Side-chain swaps in an antibody Fv against UPF0235 protein HN424_03035

The starting design is an antibody Fv set against UPF0235 protein HN424_03035 from the Parcubacteria group, possibly a single domain of it. All structures are models, and every binding effect is predicted from them rather than measured.

Target: MKKVIVAVVPKSTQQKVEWISSSEAKVWVHAAPEKGKANAEVCELLAKELGLKKRQVNISAGESSKKKIVAISPPFEGGD

Starting design: VH: EVQLVQSGAEVKEPGSSVKVSCKASGGSFRSLAISWVRQAPGQGLEWMGVINPKDGTTNYAQKFQGRVTITADESTTTVYMELSSLRSDDTALYYCARFYANSEGEGAALSFLHPWGQGTLVTVSS VL: AIRMTQSPSSLSASVGDRVTITCRASQSIGLHLNWYQQKPGKAPKVLIYGADWLYSGVPSRFSGSGSGTDFTLTISRLQPEDFATYYCQQFYGWRFSFGGGTKVEIK

Co-folded model of the target and the binder:
């Protein structure tokens, strides 16, 4: 399990992941800041960027904050 | 568990071609992207190219463009690398290696070469 | 093509030393950077993938860091079995290249 600090930019005209380090990213999403929609899009973009399934990328803290902690399951273990 | 077994060592004349095989077992062949990497004696690793077996798409290193051809045969679960117009500086140990490619588009960041074949020594004599 | 500049090309170190190896990419590759260890007569083995993910069974004294263009492999307490050659590998856009390698030798 790895944790990544994610700063979210909602209501963006683009979808983008920018890595500040291997454990910190800035993520632009189309969705409005409503908790469920922006959070789902963040996890989807990170999963695509890393080559993981959606279930391997989850918000672990800061669900209603623009700065979140995202938990990432390893690509080659039983979470597959 | 995926395993890769390569064909045996070869001695070739300058100007000829070599075709090295890499037989895959223990996984779905269509999910295996196979890369070829060579290593001249005492030298570093040099990437040659990769094939995506889903659609047969290949990418070759610029240095080998026009001389290398990578193909796949699903019926035998074997990938081949053919290098033409051989010269003495093509003497090297040739590896195949699986590249994990689970993303659509530009390739997923959590990907790597594993496993590797045992290597095939190709010697180009004068 | 994306060029990888790996440094140093060789180093001498003693058991217990902290060793740092760097790779610089000619353009941003995000996290698309792996580290491999190779011992004489053997195929390379993956140590770290996606810049800082430790492959299964690799000792925790190995660590990776970086993103974009600058990447580092660190061995925190060098062991006798760590004397080997280390390579970085970028794989951005399905076009791969390796760094020139770093030979870690006993002092």
């Amino acid at each position: 399990m790895k944790k990544v600090i994610v700063a979210v930019v909602p209501k963006s005209t683009q979808q983008k992941v920018e890595w500040i380090s291997s454990s910190e990213a800035k993520v632009w999403v189309h969705a409005a800041p409503e908790k469920g929609k922006a959070n789902a899009e963040v996890c989807e973009l990170l999963a695509k960027e890393l080559g993981l399934k959606k279930r391997q990328v989850n918000i672990s803290a800061g669900e209603s904050s623009k700065k979140k902690i995202v938990a990432i399951s390893p690509p080659f273990e039983g979470g597959d | 568990e995926v395993q890769l077994v390569q064909s045996g060592a070869e001695v070739k004349e300058p100007g000829s071609s070599v075709k090295v095989s890499c037989k895959a077992s223990g996984g779905s062949f269509r999910s295996l992207a196979i890369s070829w990497v060579r290593q001249a004696p005492g030298q570093g690793l040099e990437w040659m190219g990769v094939i995506n077996p889903k659609d047969g798409t290949t990418n070759y290193a610029q240095k080998f463009q026009g001389r290398v051809t990578i193909t796949a045969d699903e019926s035998t679960t074997t990938v081949y690398m053919e290098l033409s117009s051989l010269r003495s500086d093509d003497t090297a140990l040739y590896y195949c290696a699986r590249f994990y490619a689970n993303s659509e588009g530009e390739g997923a960041a959590l990907s790597f070469l594993h496993p590797w074949g045992q290597g095939t020594l190709v010697t180009v004599s004068s | 093509a994306i060029r990888m500049t790996q440094s140093p090309s060789s180093l001498s170190a003693s058991v217990g030393d902290r060793v740092t190896i760097t790779c610089r990419a000619s353009q941003s590759i995000g996290l698309h950077l792996n580290w491999y260890q190779q011992k004489p007569g053997k195929a390379p083995k993956v140590l770290i993938y996606g810049a800082d993910w430790l492959y299964s069974g690799v000792p925790s004294r190995f660590s990776g860091s970086g993103s974009g263009t600058d990447f580092t492999l660190t061995i925190s307490r060098l062991q006798p079995e760590d004397f080997a050659t280390y390579y970085c590998q970028q794989f951005y856009g399905w076009r791969f290249s390796f760094g020139g390698g770093t030979k870690v030798e006993i002092k």

Numbering runs sequentially along each chain. Binder residues are marked VH or VL, and unmarked residues belong to the target. CDR-H3 lies along the end of a target helix, making backbone hydrogen bonds to E49 and L50, and reaches the loop containing P75 and F76. VL covers K2, W19, S21, S22 and the stretch from I72 to F76. The starting design serves as the first lead.

Problem: Framework residue VL Y49 rests against P75 and F76. What does VL Y49K do?

Solution: The predicted effect is negative, and the lead stands. The variant cannot be placed reliably. A flexible, charged lysine probably makes a poor substitute for a ring against these nonpolar side chains.

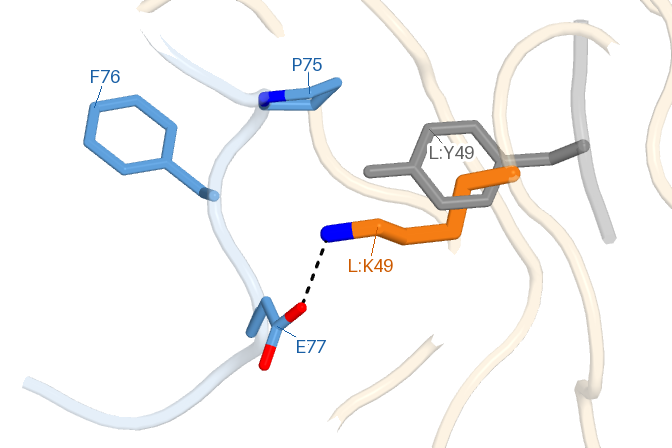
VL Y49K near P75, F76 and E77, with the old side chain gray, the new one orange and target residues blue. The close-ups each come from a single predicted structure, whose polar contacts are dashed; only those that persist from model to model count as bonds in the text.

Problem: VH Y100 in CDR-H3 contacts F76, while VL A51 in CDR-L2 has no steady contact. How does VH Y100K/VL A51T fare?

Solution: The pair is predicted to be neutral and is not kept. The lysine still lies against F76, perhaps using its hydrocarbon stem. The threonine grazes S22, while VL D52 loses its packing there.

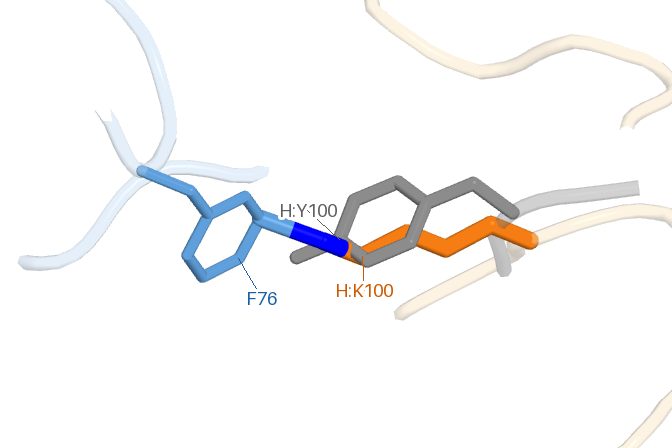
VH Y100K beside F76.

Problem: VH N102 in CDR-H3 touches G51 and hydrogen-bonds to its backbone. VL L31 in CDR-L1 sits against W19 and S22. What follows from VH N102P/VL L31Y?

Solution: Predicted affinity decreases sharply, and no dependable pose emerges. Proline may constrain the loop, or tyrosine may crowd W19, but this variant cannot separate the two.

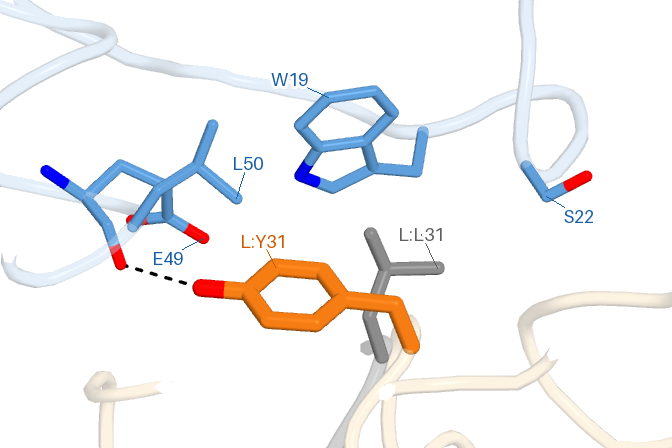
VL L31Y with W19, S22, E49 and L50.

Problem: In CDR-L2, VL D52 forms a salt bridge with K2 and a hydrogen bond to S22, and VL W53 covers K2, I72, P74 and P75. What happens with VL D52E/W53Y?

Solution: The calculation strongly disfavors the pair, leaving its position uncertain. Both swaps look conservative, yet glutamate carries the charge farther out and tyrosine covers less surface. Either could spoil a close fit.

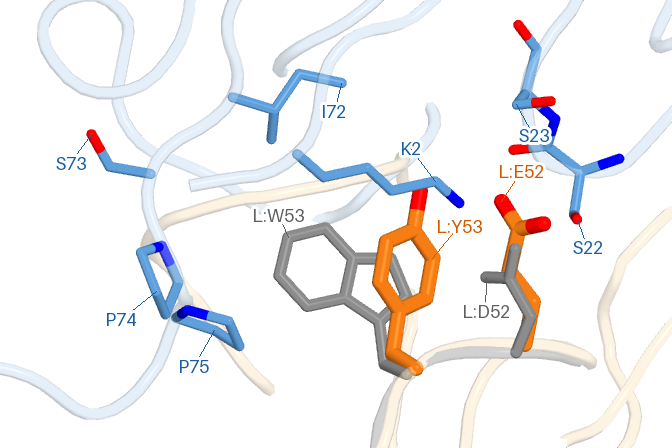
VL D52E/W53Y laid onto the earlier pose, near K2, S22, I72, P74 and P75.

Problem: VH A108 in CDR-H3 brushes E49, L50 and G51. What comes of removing its methyl group with VH A108G?

Solution: The swap is predicted to be beneficial, and this variant becomes the current lead. Glycine touches the same residues and K48, all lightly, while VH L110 loses contact with P75. The contacts hardly explain the gain, which may come from greater backbone freedom at the helix end.

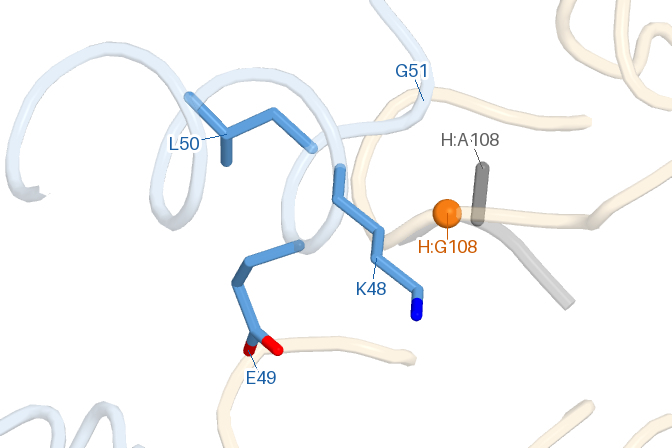
VH A108G beside K48, E49, L50 and G51.

Problem: In the current lead, VH N102 simply rests against G51. How does VH N102S compare?

Solution: Predicted affinity is essentially unchanged, so asparagine stays. Serine hydrogen-bonds to the G51 backbone and contacts F76, and VH L110 regains P75. Added contacts do not always bring a predicted gain.

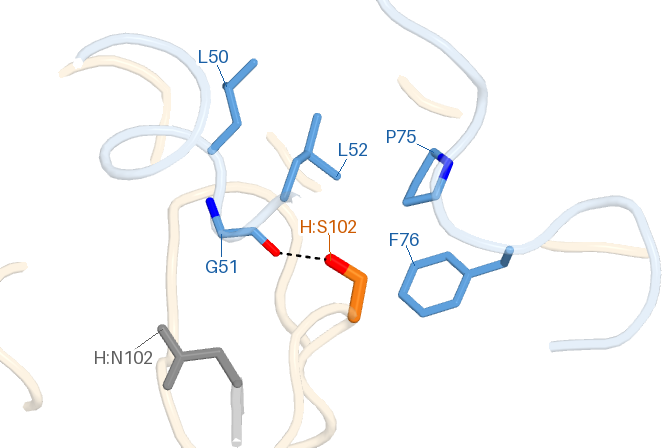
VH N102S near G51, P75 and F76, with the old binder laid onto the new pose.

Problem: VH G108 skims the target from K48 to G51. What is the effect of VH G108S?

Solution: The predicted effect is strongly negative, and the model finds no convincing placement. A hydroxyl may be hard to accommodate here, and the loop also gives up glycine's flexibility.

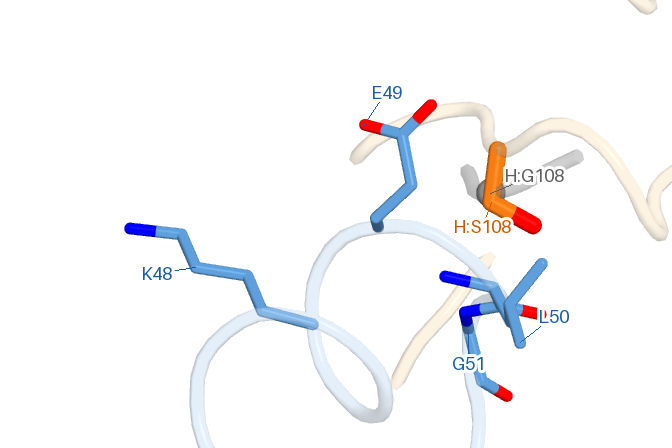
VH G108S next to K48, E49, L50 and G51.

Problem: VL G30 in CDR-L1 makes no lasting contact with the target. What does VL G30R change?

Solution: Predicted affinity increases greatly, making this the current lead. Arginine lies against E49 and forms a salt bridge with it, so a long, positive side chain appears to suit this acidic spot on the helix. CDR-H3 may contribute too: VH N102 gains a hydrogen bond to the F76 backbone, and VH S103 meets G51 with a backbone hydrogen bond.

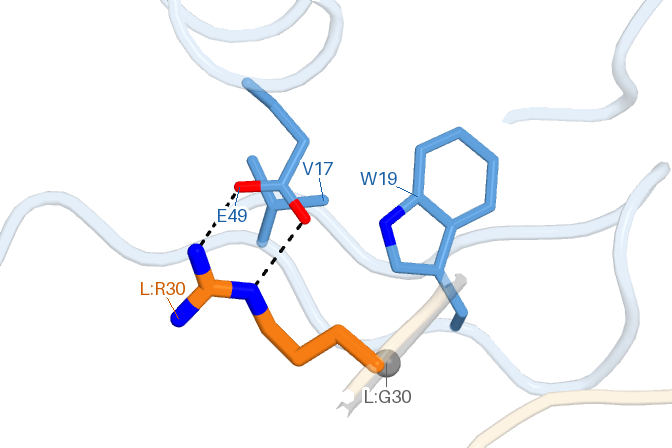
VL G30R with V17, W19 and E49.

Problem: VH L110 in CDR-H3 makes a backbone hydrogen bond with L50 and nestles against L50, L52 and P75. How does VH L110F fare?

Solution: It is predicted to be highly deleterious. Phenylalanine keeps those contacts, but the VH N102 bond to F76 and the VH S103 contacts with G51 disappear. The larger ring probably shifts the rest of the loop.

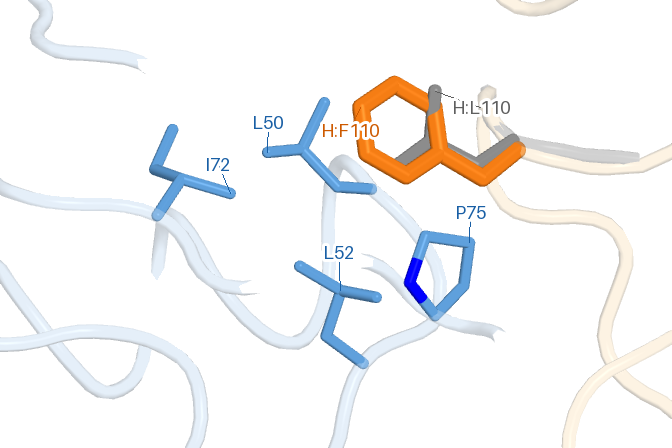
VH L110F among L50, L52, I72 and P75.

Problem: VL L31 still sits against W19 and S22. What does VL L31F do alone?

Solution: This swap is heavily disfavored by the calculation and gives no trustworthy pose. The site seems to suit leucine better than an aromatic ring, which suggests that VL L31Y could have been enough to account for the earlier paired result.

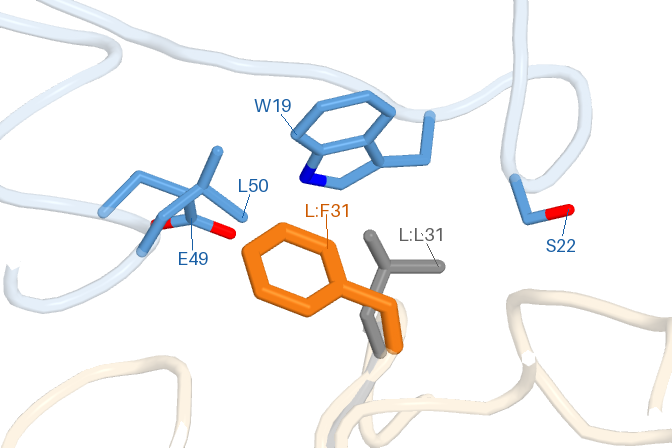
VL L31F laid onto the earlier pose, near W19, S22, E49 and L50.

Problem: VH F112 in CDR-H3 and VL Y55 in CDR-L2 both touch E77 in the current lead. What follows from VH F112W/VL Y55F?

Solution: The predicted effect is positive, and both swaps enter the current lead. Both rings keep E77, and tryptophan also reaches P75. VH N102 returns to G51, while its bond to F76, the VH S103 bond to G51 and the packing of VH Y100 against F76 are lost. Broader coverage of the proline may help, but neither swap can be credited alone.

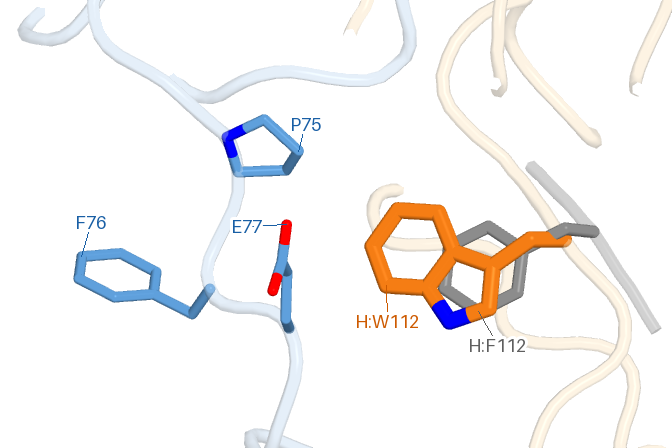
VH F112W beside P75, F76 and E77.

Problem: VH Y100 now hydrogen-bonds to the F76 backbone and contacts G79, while VH G108 lightly touches K48 through G51. What happens with VH Y100V/G108F?

Solution: Predicted affinity falls steeply. Valine has no stable contact, and phenylalanine presses against K48, L50 and G51. VH N102 loses G51, and VL R30 loses its packing against E49. Lost reach at one position or added bulk at the other could be responsible.

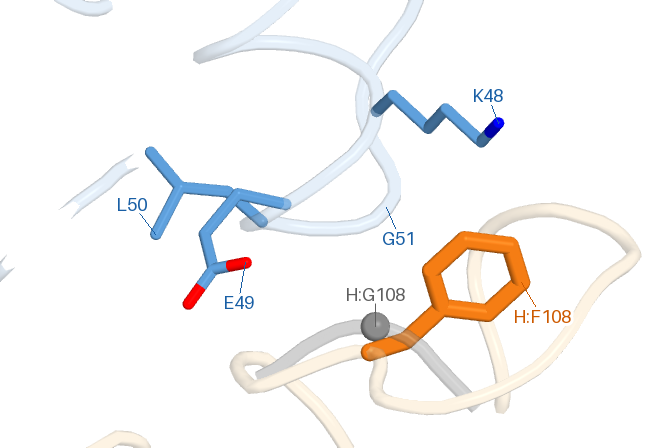
VH G108F against K48, E49, L50 and G51.

Problem: VH A109 in CDR-H3 makes a backbone hydrogen bond with E49 and touches L50. How does VH A109V compare?

Solution: The calculation disfavors it. Valine keeps both interactions and adds packing against E49, while VL W53 picks up P75 and VL S67 bonds to the I20 backbone. However, VL R30 no longer lies against E49, so the branched side chain may compete with it for room.

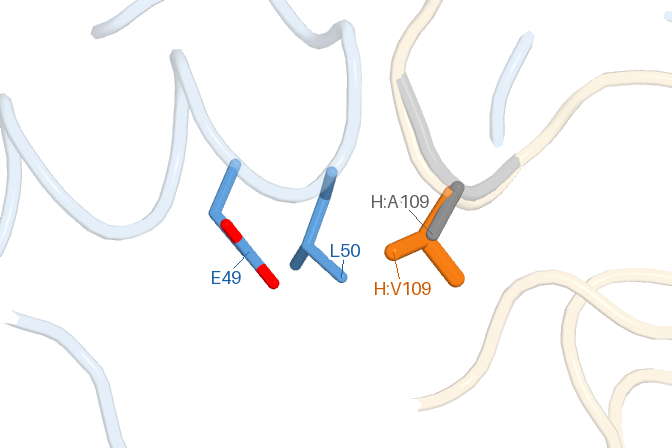
VH A109V with E49 and L50.

Problem: VH G108 remains in glancing contact with K48 through G51. What does VH G108N do?

Solution: The swap is predicted to be deleterious. Asparagine makes the same faint contacts, and VH N102 loses G51. Serine fared worse in an earlier lead despite being smaller, so backbone freedom may matter here as well as size.

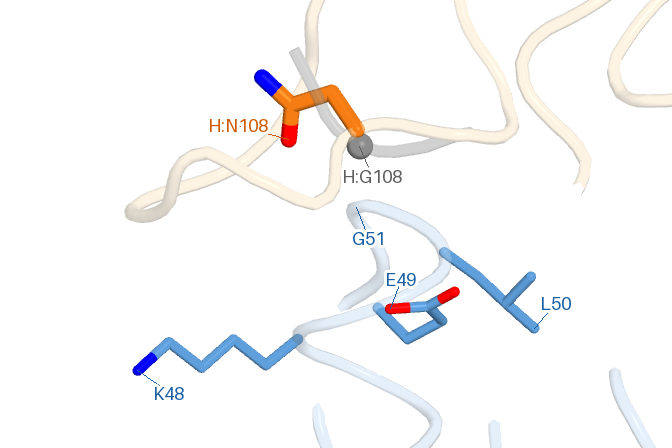
VH G108N near K48, E49, L50 and G51.

Problem: VH N102 lies against G51. What is the effect of VH N102R?

Solution: The predicted effect is neutral, and the current lead stays. Arginine keeps G51 and adds contact with K53, but brings two positive charges close together. The extra contact and the repulsion may cancel.

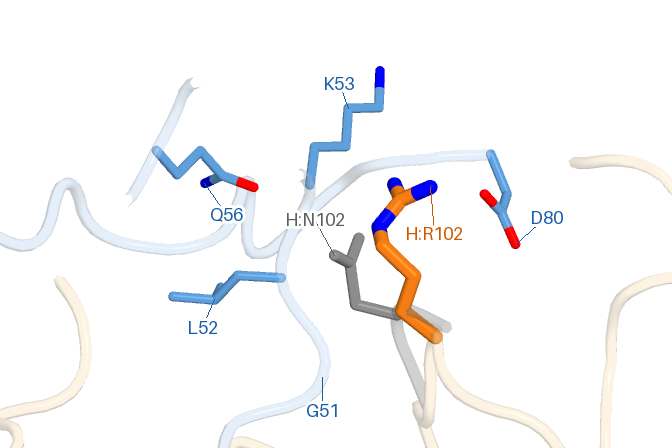
VH N102R with G51, L52, K53, Q56 and D80.

The best design overall carries VH A108G/F112W and VL G30R/Y55F. Its modelled interface is confident, and its predicted affinity is far higher than that of the start.

Final design: VH: EVQLVQSGAEVKEPGSSVKVSCKASGGSFRSLAISWVRQAPGQGLEWMGVINPKDGTTNYAQKFQGRVTITADESTTTVYMELSSLRSDDTALYYCARFYANSEGEGGALSWLHPWGQGTLVTVSS VL: AIRMTQSPSSLSASVGDRVTITCRASQSIRLHLNWYQQKPGKAPKVLIYGADWLFSGVPSRFSGSGSGTDFTLTISRLQPEDFATYYCQQFYGWRFSFGGGTKVEIK

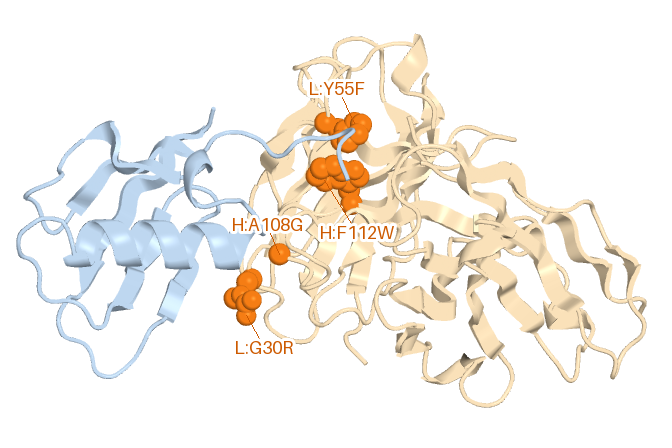
The whole final complex, with the target pale blue, the binder pale orange and side chains that differ from the start shown as orange spheres.

Against this target, the predictions favor a CDR-H3 that follows the helix end closely: glycine at VH 108, then alanine at VH 109 and leucine at VH 110, whose backbones bond to E49 and L50. The largest predicted gain comes from arginine at VL 30, which pairs with E49. Beside it, leucine is favored at VL 31 against W19 and S22.

The surface from I72 to E77 appears to suit aromatic side chains: VL Y49, VL W53 and, tested only together, VH W112 and VL F55. Polar contacts surround these rings, with VL D52 meeting K2 and S22, VL Y49 and VL S56 bonding to E77, VH Y100 bonding to the F76 backbone, and VH R98 pairing with D80. VH 102 is more permissive, accepting serine or arginine without a predicted gain.

The predictions argue against replacing glycine at VH 108, enlarging VH 109 or VH 110, placing a ring at VL 31 or lysine at VL 49, and making the paired VL D52E/W53Y swap. They favor reaching an available charge while leaving the closely fitted positions uncrowded.